A phenylalanine on a β-strand of the target, an RNA methyltransferase of the TrmH family from Verrucomicrobiota, lies at the centre of the site where this 83-residue minibinder is modelled.

Target sequence: MFRKFLLKKTRVEEGRFLIEGWHLVDEAVKSGRALHAVVFDPEAKREAAEDALLKRVSRMAEEVFEASGSQLSALSDTRSSQGVVALVSRVGMDFSELLKGLPEAGPARLLLLDEVGDPGNCGSMVRAADWFGLDGVVFGKGCAELENGKTSRATMGGLFYLPVAVGVDLAAAVSELRRSGVQVFTTELDESAVSLRDFEFPERCALVIGNEARGVSAAISELADGKLFVERFGSGESLNAAVAAAVFLGKWRLESGE

Starting binder sequence: GDDEDEEAVRDFREIYRELGPRHVRTRPRSPADALSRLRAILRVAREEGLAARVRIRRPADNPEIIQIDVDLEPAEEARRRRR

The predicted pose of the binder on its target:
């Protein structure tokens, strides 16, 4: 019943996925998400806040089961039991749904992921995008799956607050964004790229972060309005994609004039 | 009907195989749904040699809800506790 949700096919077909640990359960509850099932270890030690959360979710979940720590570990890809697992509805959406949720006028801020394959990087970028108040994130085809256990944990709950479109044809999305008045910039080191230091973000803007090894694909780079980079002051060859994203997003949001 | 009962039994049998739950809470939407879910839990308990203790109530803060709690334990352990 529950282990089948470790498979992407099941998550897509049934529209549900597993979340692990009290932090994600708390974020799901705070965001108003329905809990289809909760499974917890009654023998696990809990802090007072976790006991209070358990009492609350036991009243609201459609079904509640007690299980051992070893049985909970079998429902997850973590090395140790988190004491709780919940089954919730999927949160990833179509690109068209994400666009409909954007303001028609005024600021719009999007992060586009071009074949970002690492679940940790994808989740950290969603976390950063939520932290900096972006309007959404777009997972192009070839990205790690949003509702994969590693990805969802790395968001630290951001996937429940921030609109995320998944499985997107990114070239088509870039073209549609530009036609709608959203300017699109890639993040890549290139002779024609503008330094982030000197860049003024448009009011309606999208940033593209590329594959960890290959960077932004040529097709996307050719469709974009321009290219951005951040200067390397050291000797290393590359910066982690999620760390780079946070640098761009930090400057972007802190300069926006709230 | 019989089809709903058989589906409920298959569903709970799979849950039992995965989790071996000692406590189950469910919140059925109707008396018919409640009966179907309870029959499934009790049938699987019998198949697995479990003693079942059932509590059914309407929570004071939401009396429109039927809440079913079932405690499950090996029948041998239940007999030892009484004696």
């Amino acid at each position: 019943m529950f282990r089948k949700f470790l498979l992407k096919k099941t998550r897509v077909e049934e529209g549900r996925f597993l979340i692990e640990g009290w932090h994600l359960v708390d974020e799901a509850v705070k965001s108003g998400r329905a809990l289809h099932a909760v499974v917890f270890d009654p023998e696990a030690k809990r802090e007072a806040a976790e006991d209070a959360l358990l009492k609350r979710v036991s009243r609201m979940a459609e079904e509640v089961f007690e299980a051992s720590g070893s049985q909970l570990s079998a429902l997850s890809d973590t090395r140790s039991s988190q004491g709780v697992v919940a089954l919730v509805s999927r949160v990833g959406m179509d690109f068209s749904e994400l666009l409909k949720g954007l303001p028609e006028a005024g600021p719009a801020r999007l992060l586009l992921l071009d074949e970002v394959g690492d679940p940790g990087n994808c989740g950290s970028m969603v976390r950063a995008a939520d932290w900096f108040g972006l309007d959404g994130v777009v997972f192009g085809k070839g990205c790690a799956e949003l509702e994969n256990g590693k990805t969802s944990r790395a968001t630290m709950g951001g996937l429940f607050y921030l609109p995320v479109a998944v499985g997107v044809d990114l070239a088509a999305a870039v073209s549609e964004l530009r036609r709608s008045g959203v300017q699109v910039f890639t993040t890549e080191l290139d002779e024609s790229a503008v330094s982030l230091r000197d860049f003024e973000f448009p009011e309606r803007c999208a940033l593209v972060i590329g594959n960890e090894a290959r960077g932004v694909s040529a097709a996307i780079s050719e469709l974009a309005d321009g290219k951005l980079f951040v200067e390397r002051f050291g000797s290393g060859e590359s910066l982690n994609a999620a760390v780079a994203a946070a640098v761009f997003l930090g400057k972007w949001r802190l300069e926006s004039g709230e | 009907g019989d089809d709903e009962d058989e589906e409920a039994v298959r569903d709970f049998r799979e849950i039992y195989r995965e989790l071996g739950p000692r406590h189950v809470r469910t919140r059925p939407r109707s008396p018919a749904d409640a009966l179907s879910r309870l029959r499934a839990i009790l049938r699987v308990a019998r198949e697995e040699g479990l003693a079942a203790r059932v509590r059914i109530r309407r929570p004071a803060d939401n009396p429109e809800i039927i809440q079913i709690d079932v405690d499950l334990e090996p029948a041998e352990e239940a007999r030892r506790r009484r004696r």

That residue is Phe65, and the binder's Ile15, Leu19, Pro21 and Val24 gather around it. The binder's first helix covers the target's N-terminus, while its first strand pairs with the target's Val64 and Glu66. All structures and outcomes here are computed, and none has been tested experimentally. Each mutant is compared with the parent sequence, the best design up to that point, and replacements are always in the binder.

## Mutant 1: positions 12 and 25

In terms of predicted binding, Phe12→Glu with Arg25→Tyr is a step backward from the parent sequence. In the parent, Phe12 only grazes the target's Phe65, while Arg25 hydrogen-bonds to the backbone of Ser58 and pairs its main chain with Val64. The mutant has no reliable pose. Tyrosine may be unable to reach Ser58 as arginine does, but either replacement could be responsible.

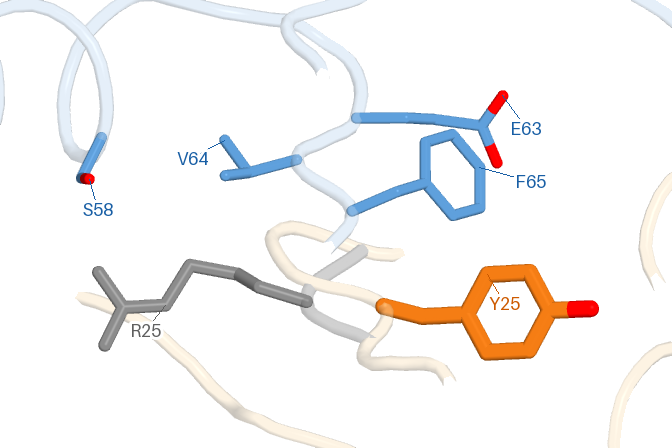
Arg25→Tyr near the target's Ser58, Glu63, Val64 and Phe65, with the old side chain gray, the new one orange and target residues blue. The close-ups each come from a single predicted structure, whose polar contacts are dashed; only those that persist from model to model count as bonds in the text.

## Mutant 2: positions 19 and 27

Status of Leu19→Gln with Arg27→Tyr: predicted affinity falls far below the parent's. Leu19 sits against the target's Phe2, Val39, Phe65 and Ala67, and Arg27 lies along Arg59 and hydrogen-bonds to its backbone. The mutant cannot be placed with confidence. A polar amide probably suits that hydrophobic patch poorly, though the loss of the arginine may matter as much.

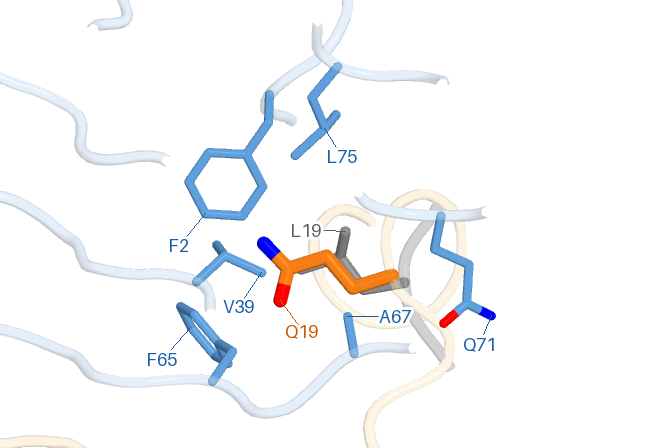
Leu19→Gln, laid onto the parent's pose, among the target's Phe2, Val39, Phe65, Ala67, Gln71 and Leu75.

## Mutant 3: positions 11 and 46

With Asp11→Glu and Arg46→Ala, the binder is predicted to rank above the parent sequence, and both are carried forward. The longer Glu11, in the first helix, rests on the target's Met1 as aspartate did. Position 46, in the second helix, makes no lasting target contact in either form. Elsewhere, the binder's Thr26 now touches and hydrogen-bonds to the target's Glu63. That may underlie the gain, but neither replacement can be singled out.

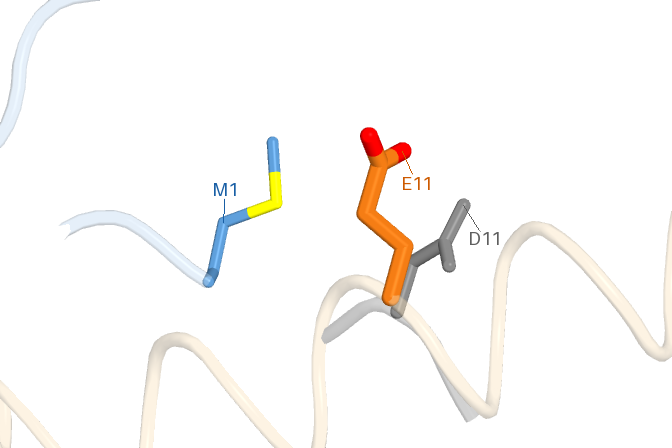
Asp11→Glu beside the target's Met1.

## Mutant 4: positions 18 and 19

For modelled binding, Glu18→Lys with Leu19→Asn is a large step backward. The parent's Glu18 hydrogen-bonds to the backbone of the target's Met1, Phe2 and Arg3, as a carboxylate is well suited to do. Lysine cannot accept such bonds, and asparagine puts a short polar group in the hydrophobic patch. Either could explain why no dependable pose emerges.

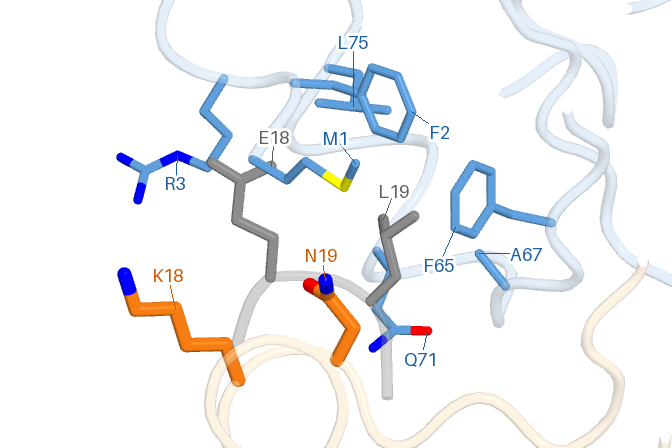
Leu19→Asn and Glu18→Lys near the target's Met1, Phe2, Arg3, Phe65, Ala67, Gln71 and Leu75.

## Mutant 5: positions 18 and 37

Status of Glu18→His with Arg37→Glu: computed affinity is greatly diminished versus the parent sequence. Histidine removes the carboxylate from the target's N-terminus. Arg37, in the second helix, forms a salt bridge with the target's Glu63, which glutamate would be expected to repel. The model gives no trustworthy pose, so the two effects remain entangled.

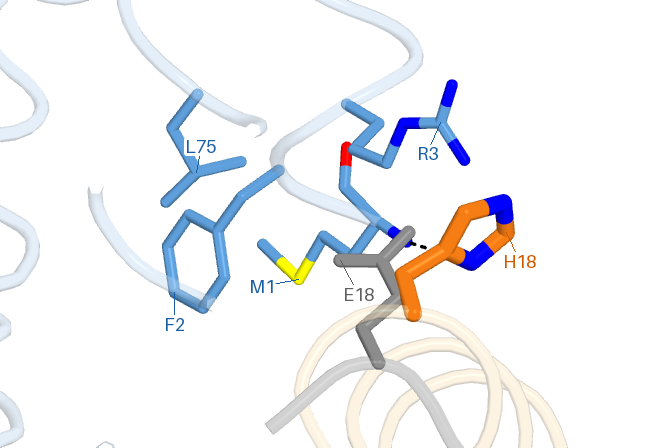
Glu18→His near the target's Met1, Phe2, Arg3 and Leu75.

## Mutant 6: position 20

With Gly20→Tyr, the design likely ranks above the parent as a binder, and the tyrosine is kept. In the loop after the first helix, glycine hardly reaches the target's Gln71, whereas the ring lies against it. The binder's Arg22 also gains a main-chain hydrogen bond with the target's Glu66. Added surface contact and longer strand pairing are both plausible causes.

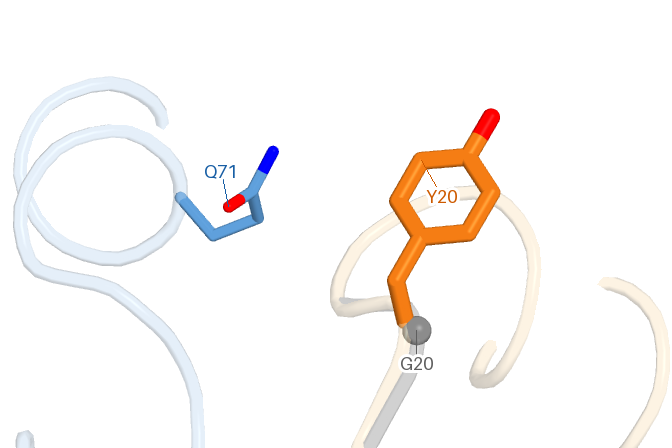
Gly20→Tyr beside the target's Gln71.

## Mutant 7: positions 22 and 27

In predicted binding, Arg22→Glu with Arg27→Lys falls well behind the parent sequence. Glu22 loses the pairing with the target's Glu66. Lys27 preserves arginine's contacts with Arg59 and Glu62 and adds a hydrogen bond to the Ser58 backbone, while the binder's Arg25 loses its own bond there and Thr26 no longer nestles against Glu63. An acid near Glu66 is the likelier culprit, but lysine is not cleared.

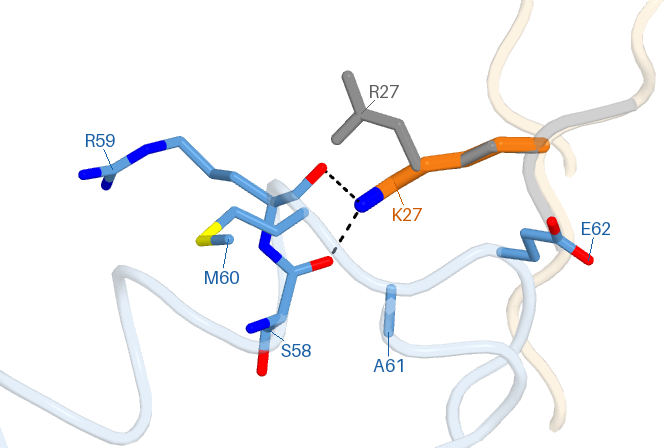
Arg27→Lys alongside the target's Ser58, Arg59, Met60, Ala61 and Glu62.

## Mutant 8: position 27

Status of Arg27→Glu: expected affinity is sharply lower than the parent's. Main-chain pairing with the target's Glu62 survives, but the contacts with Arg59 vanish, as does the bond from the binder's Arg25 to Ser58. Glutamate might seem a natural partner for Arg59, yet the parent's bond is to that residue's backbone. The site appears to favor a long hydrogen-bond donor that can reach carbonyls at the end of a target helix.

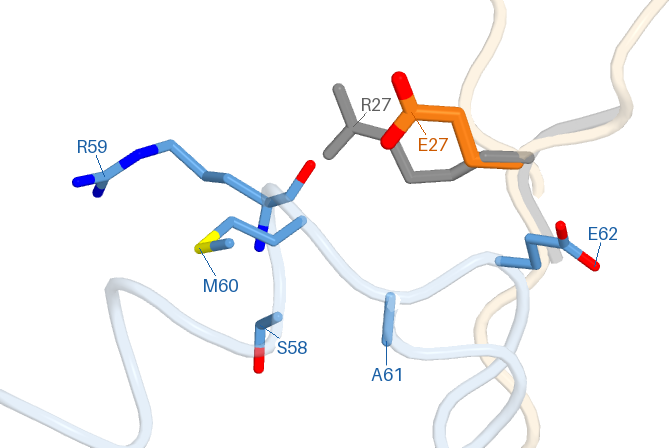
Arg27→Glu alongside the target's Ser58, Arg59, Met60, Ala61 and Glu62.

## Mutant 9: position 37

With Arg37→Asn, the binder is predicted to rank far below the parent sequence. Short, neutral asparagine gives up the salt bridge to the target's Glu63 and finds no stable substitute. The binder's Thr26 also loses its hydrogen bond to Glu63, Glu14 leaves Met1, and Tyr20 leaves Gln71. This spread suggests that the salt bridge helps seat the whole binder.

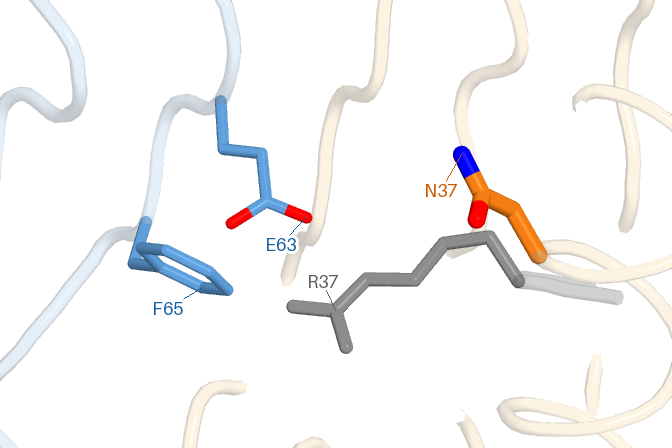
Arg37→Asn near the target's Glu63 and Phe65.

## Mutant 10: position 21

In terms of computed binding, Pro21→Tyr is neither a gain nor a loss, and proline stays. Both rings rest on the target's Phe65. The binder's Phe12 gains contact with Glu63 and Phe65, but Tyr20 slips off Gln71, Arg25 loses its bond to Ser58, and Glu11 approaches the like-charged Glu63. These shifts may cancel out.

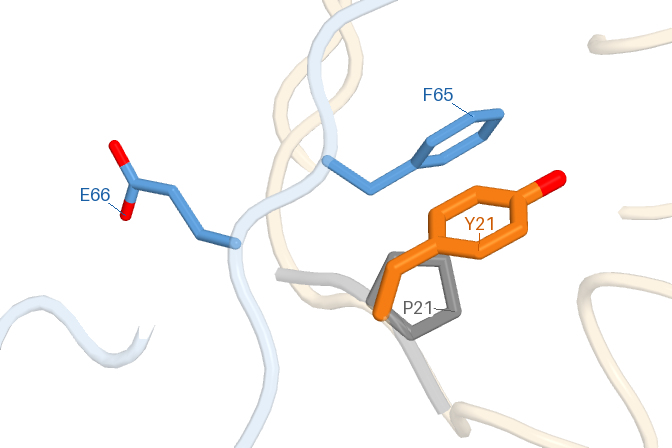
Pro21→Tyr beside the target's Phe65 and Glu66.

## Mutant 11: positions 23 and 28

Status of His23→Arg with Pro28→Arg: predicted affinity improves over the parent sequence, and both strand replacements are retained. Arg23 pairs with and leans on the target's Glu66 just as histidine did. Arg28 adds a hydrogen bond to the Glu62 backbone, where proline made no persistent contact. That bond, or extra positive charge along an acidic strand, could account for the gain, though neither arginine is tested alone.

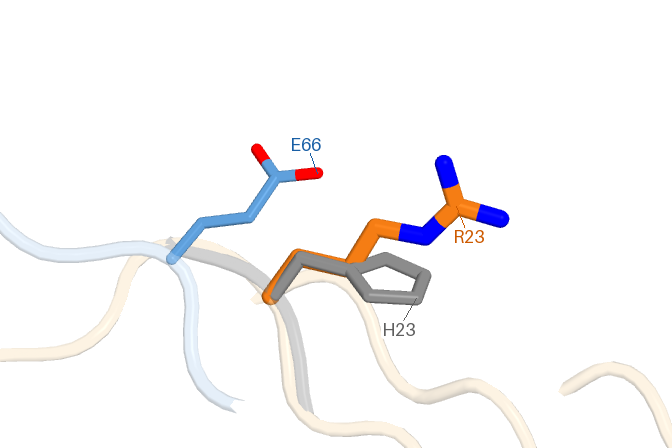
His23→Arg beside the target's Glu66.

## Mutant 12: position 14

With Glu14→Ile, the design likely ranks alongside the parent as a binder, so glutamate remains. Glu14, in the first helix, now only brushes the target's Met1, while isoleucine settles against it. More hydrophobic contact at this edge of the site seems to add little.

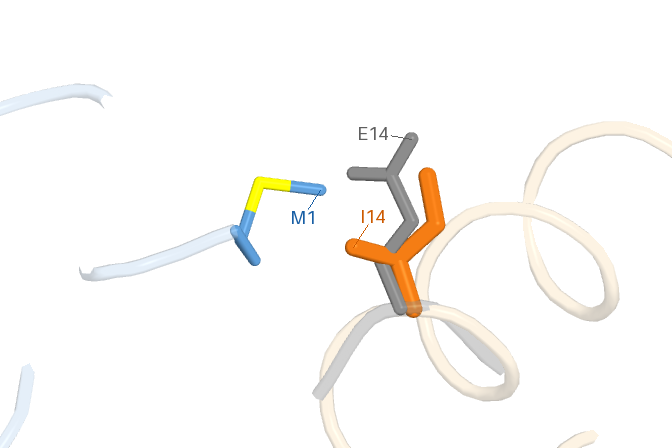
Glu14→Ile beside the target's Met1.

## Mutant 13: positions 19 and 22

For predicted binding, Leu19→Asn with Arg22→Ser is a major setback. In this parent, Leu19 covers the target's Phe2, Val39 and Phe65, and Arg22 has a salt bridge to Glu43 as well as its pairing with Glu66. The mutant yields no convincing pose. Every polar residue tried at position 19 accompanies a large decline, although always together with a second replacement.

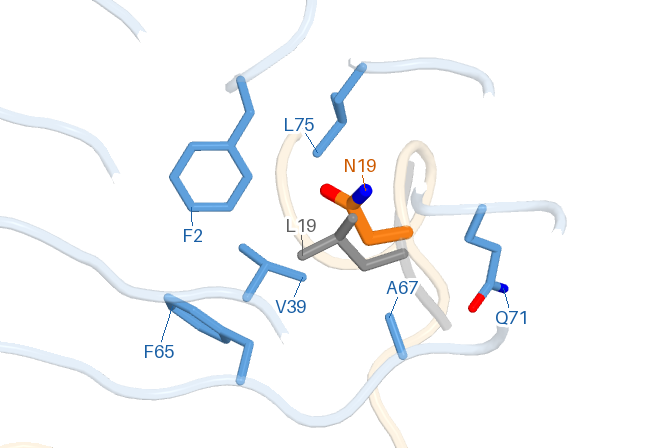
Leu19→Asn near the target's Phe2, Val39, Phe65, Ala67, Gln71 and Leu75.

## Mutant 14: positions 20 and 23

Status of Tyr20→Leu with Arg23→Lys: modelled affinity is about level with the parent sequence, which stands. Tyr20 by now only skims the target's Gln71, and leucine does the same. Lys23 keeps both the positive charge and the contacts with Glu66. Neither position appears to need its exact side chain.

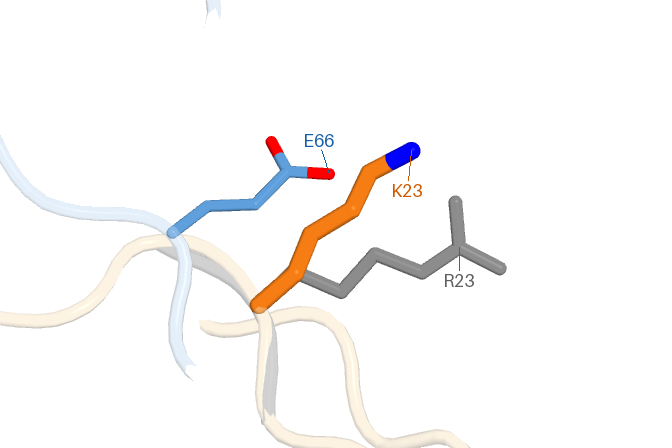
Arg23→Lys beside the target's Glu66.

## Mutant 15: positions 11 and 15

With Glu11→Tyr and Ile15→Leu, the binder is expected to rank below the parent sequence, and neither is adopted. Tyr11 still meets the target's Met1 and also touches and hydrogen-bonds to Glu63, but the binder's Thr26 loses its hold on that glutamate. Leu15 keeps isoleucine's contacts with Met1, Phe2 and Phe65, and Leu19 gains one with Leu75. Tyrosine may be displacing a better partner for Glu63, or leucine may fit less well; the contacts do not settle it.

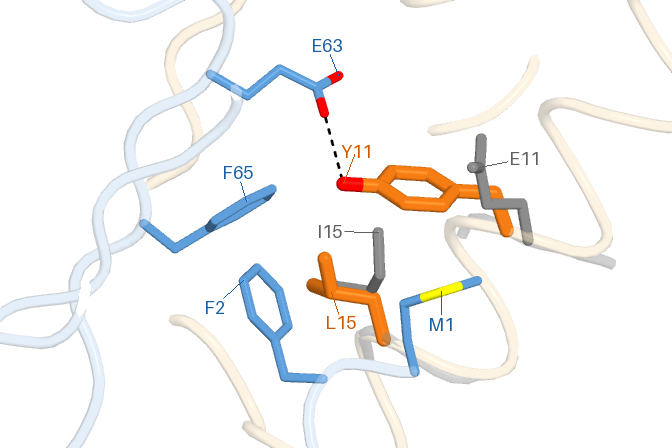
Ile15→Leu and Glu11→Tyr near the target's Met1, Phe2, Glu63 and Phe65.

## What the predictions favor

The best design is mutant 11, which carries Asp11→Glu, Gly20→Tyr, His23→Arg, Pro28→Arg and Arg46→Ala. It has a confidently modelled interface and is predicted to bind far better than the starting design.

Final binder sequence: GDDEDEEAVREFREIYRELYPRRVRTRRRSPADALSRLRAILRVAAEEGLAARVRIRRPADNPEIIQIDVDLEPAEEARRRRR

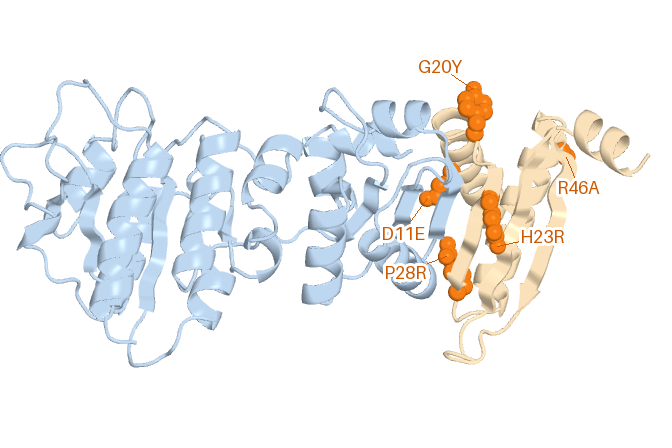
The final complex, with the target pale blue, the binder pale orange and side chains that differ from the start as orange spheres.

The predictions favor hydrophobic side chains at binder positions 15, 19, 21 and 24 around the target's Phe65, with Leu19 also covering Phe2 and Val39. Beside these, they favor a carboxylate at position 18 for the target's N-terminal backbone, though that evidence comes from paired replacements.

Along the target's acidic strand, they favor main-chain pairing supported by basic residues. The clearest cases, each tested alone, are Arg27 reaching the backbone of the target's Arg59 and Arg37 bridging to Glu63. The best design also uses Arg22 for Glu43, Arg25 for Ser58, Thr26 for Glu63 and Arg28 for Glu62. There is some latitude at positions 14 and 21, and apparently for leucine at 20 and lysine at 23.

The changes to avoid, on these predictions, are polar residues at position 19, loss of the acid at 18, and acidic or short neutral side chains in place of the arginines at 22, 27 and 37.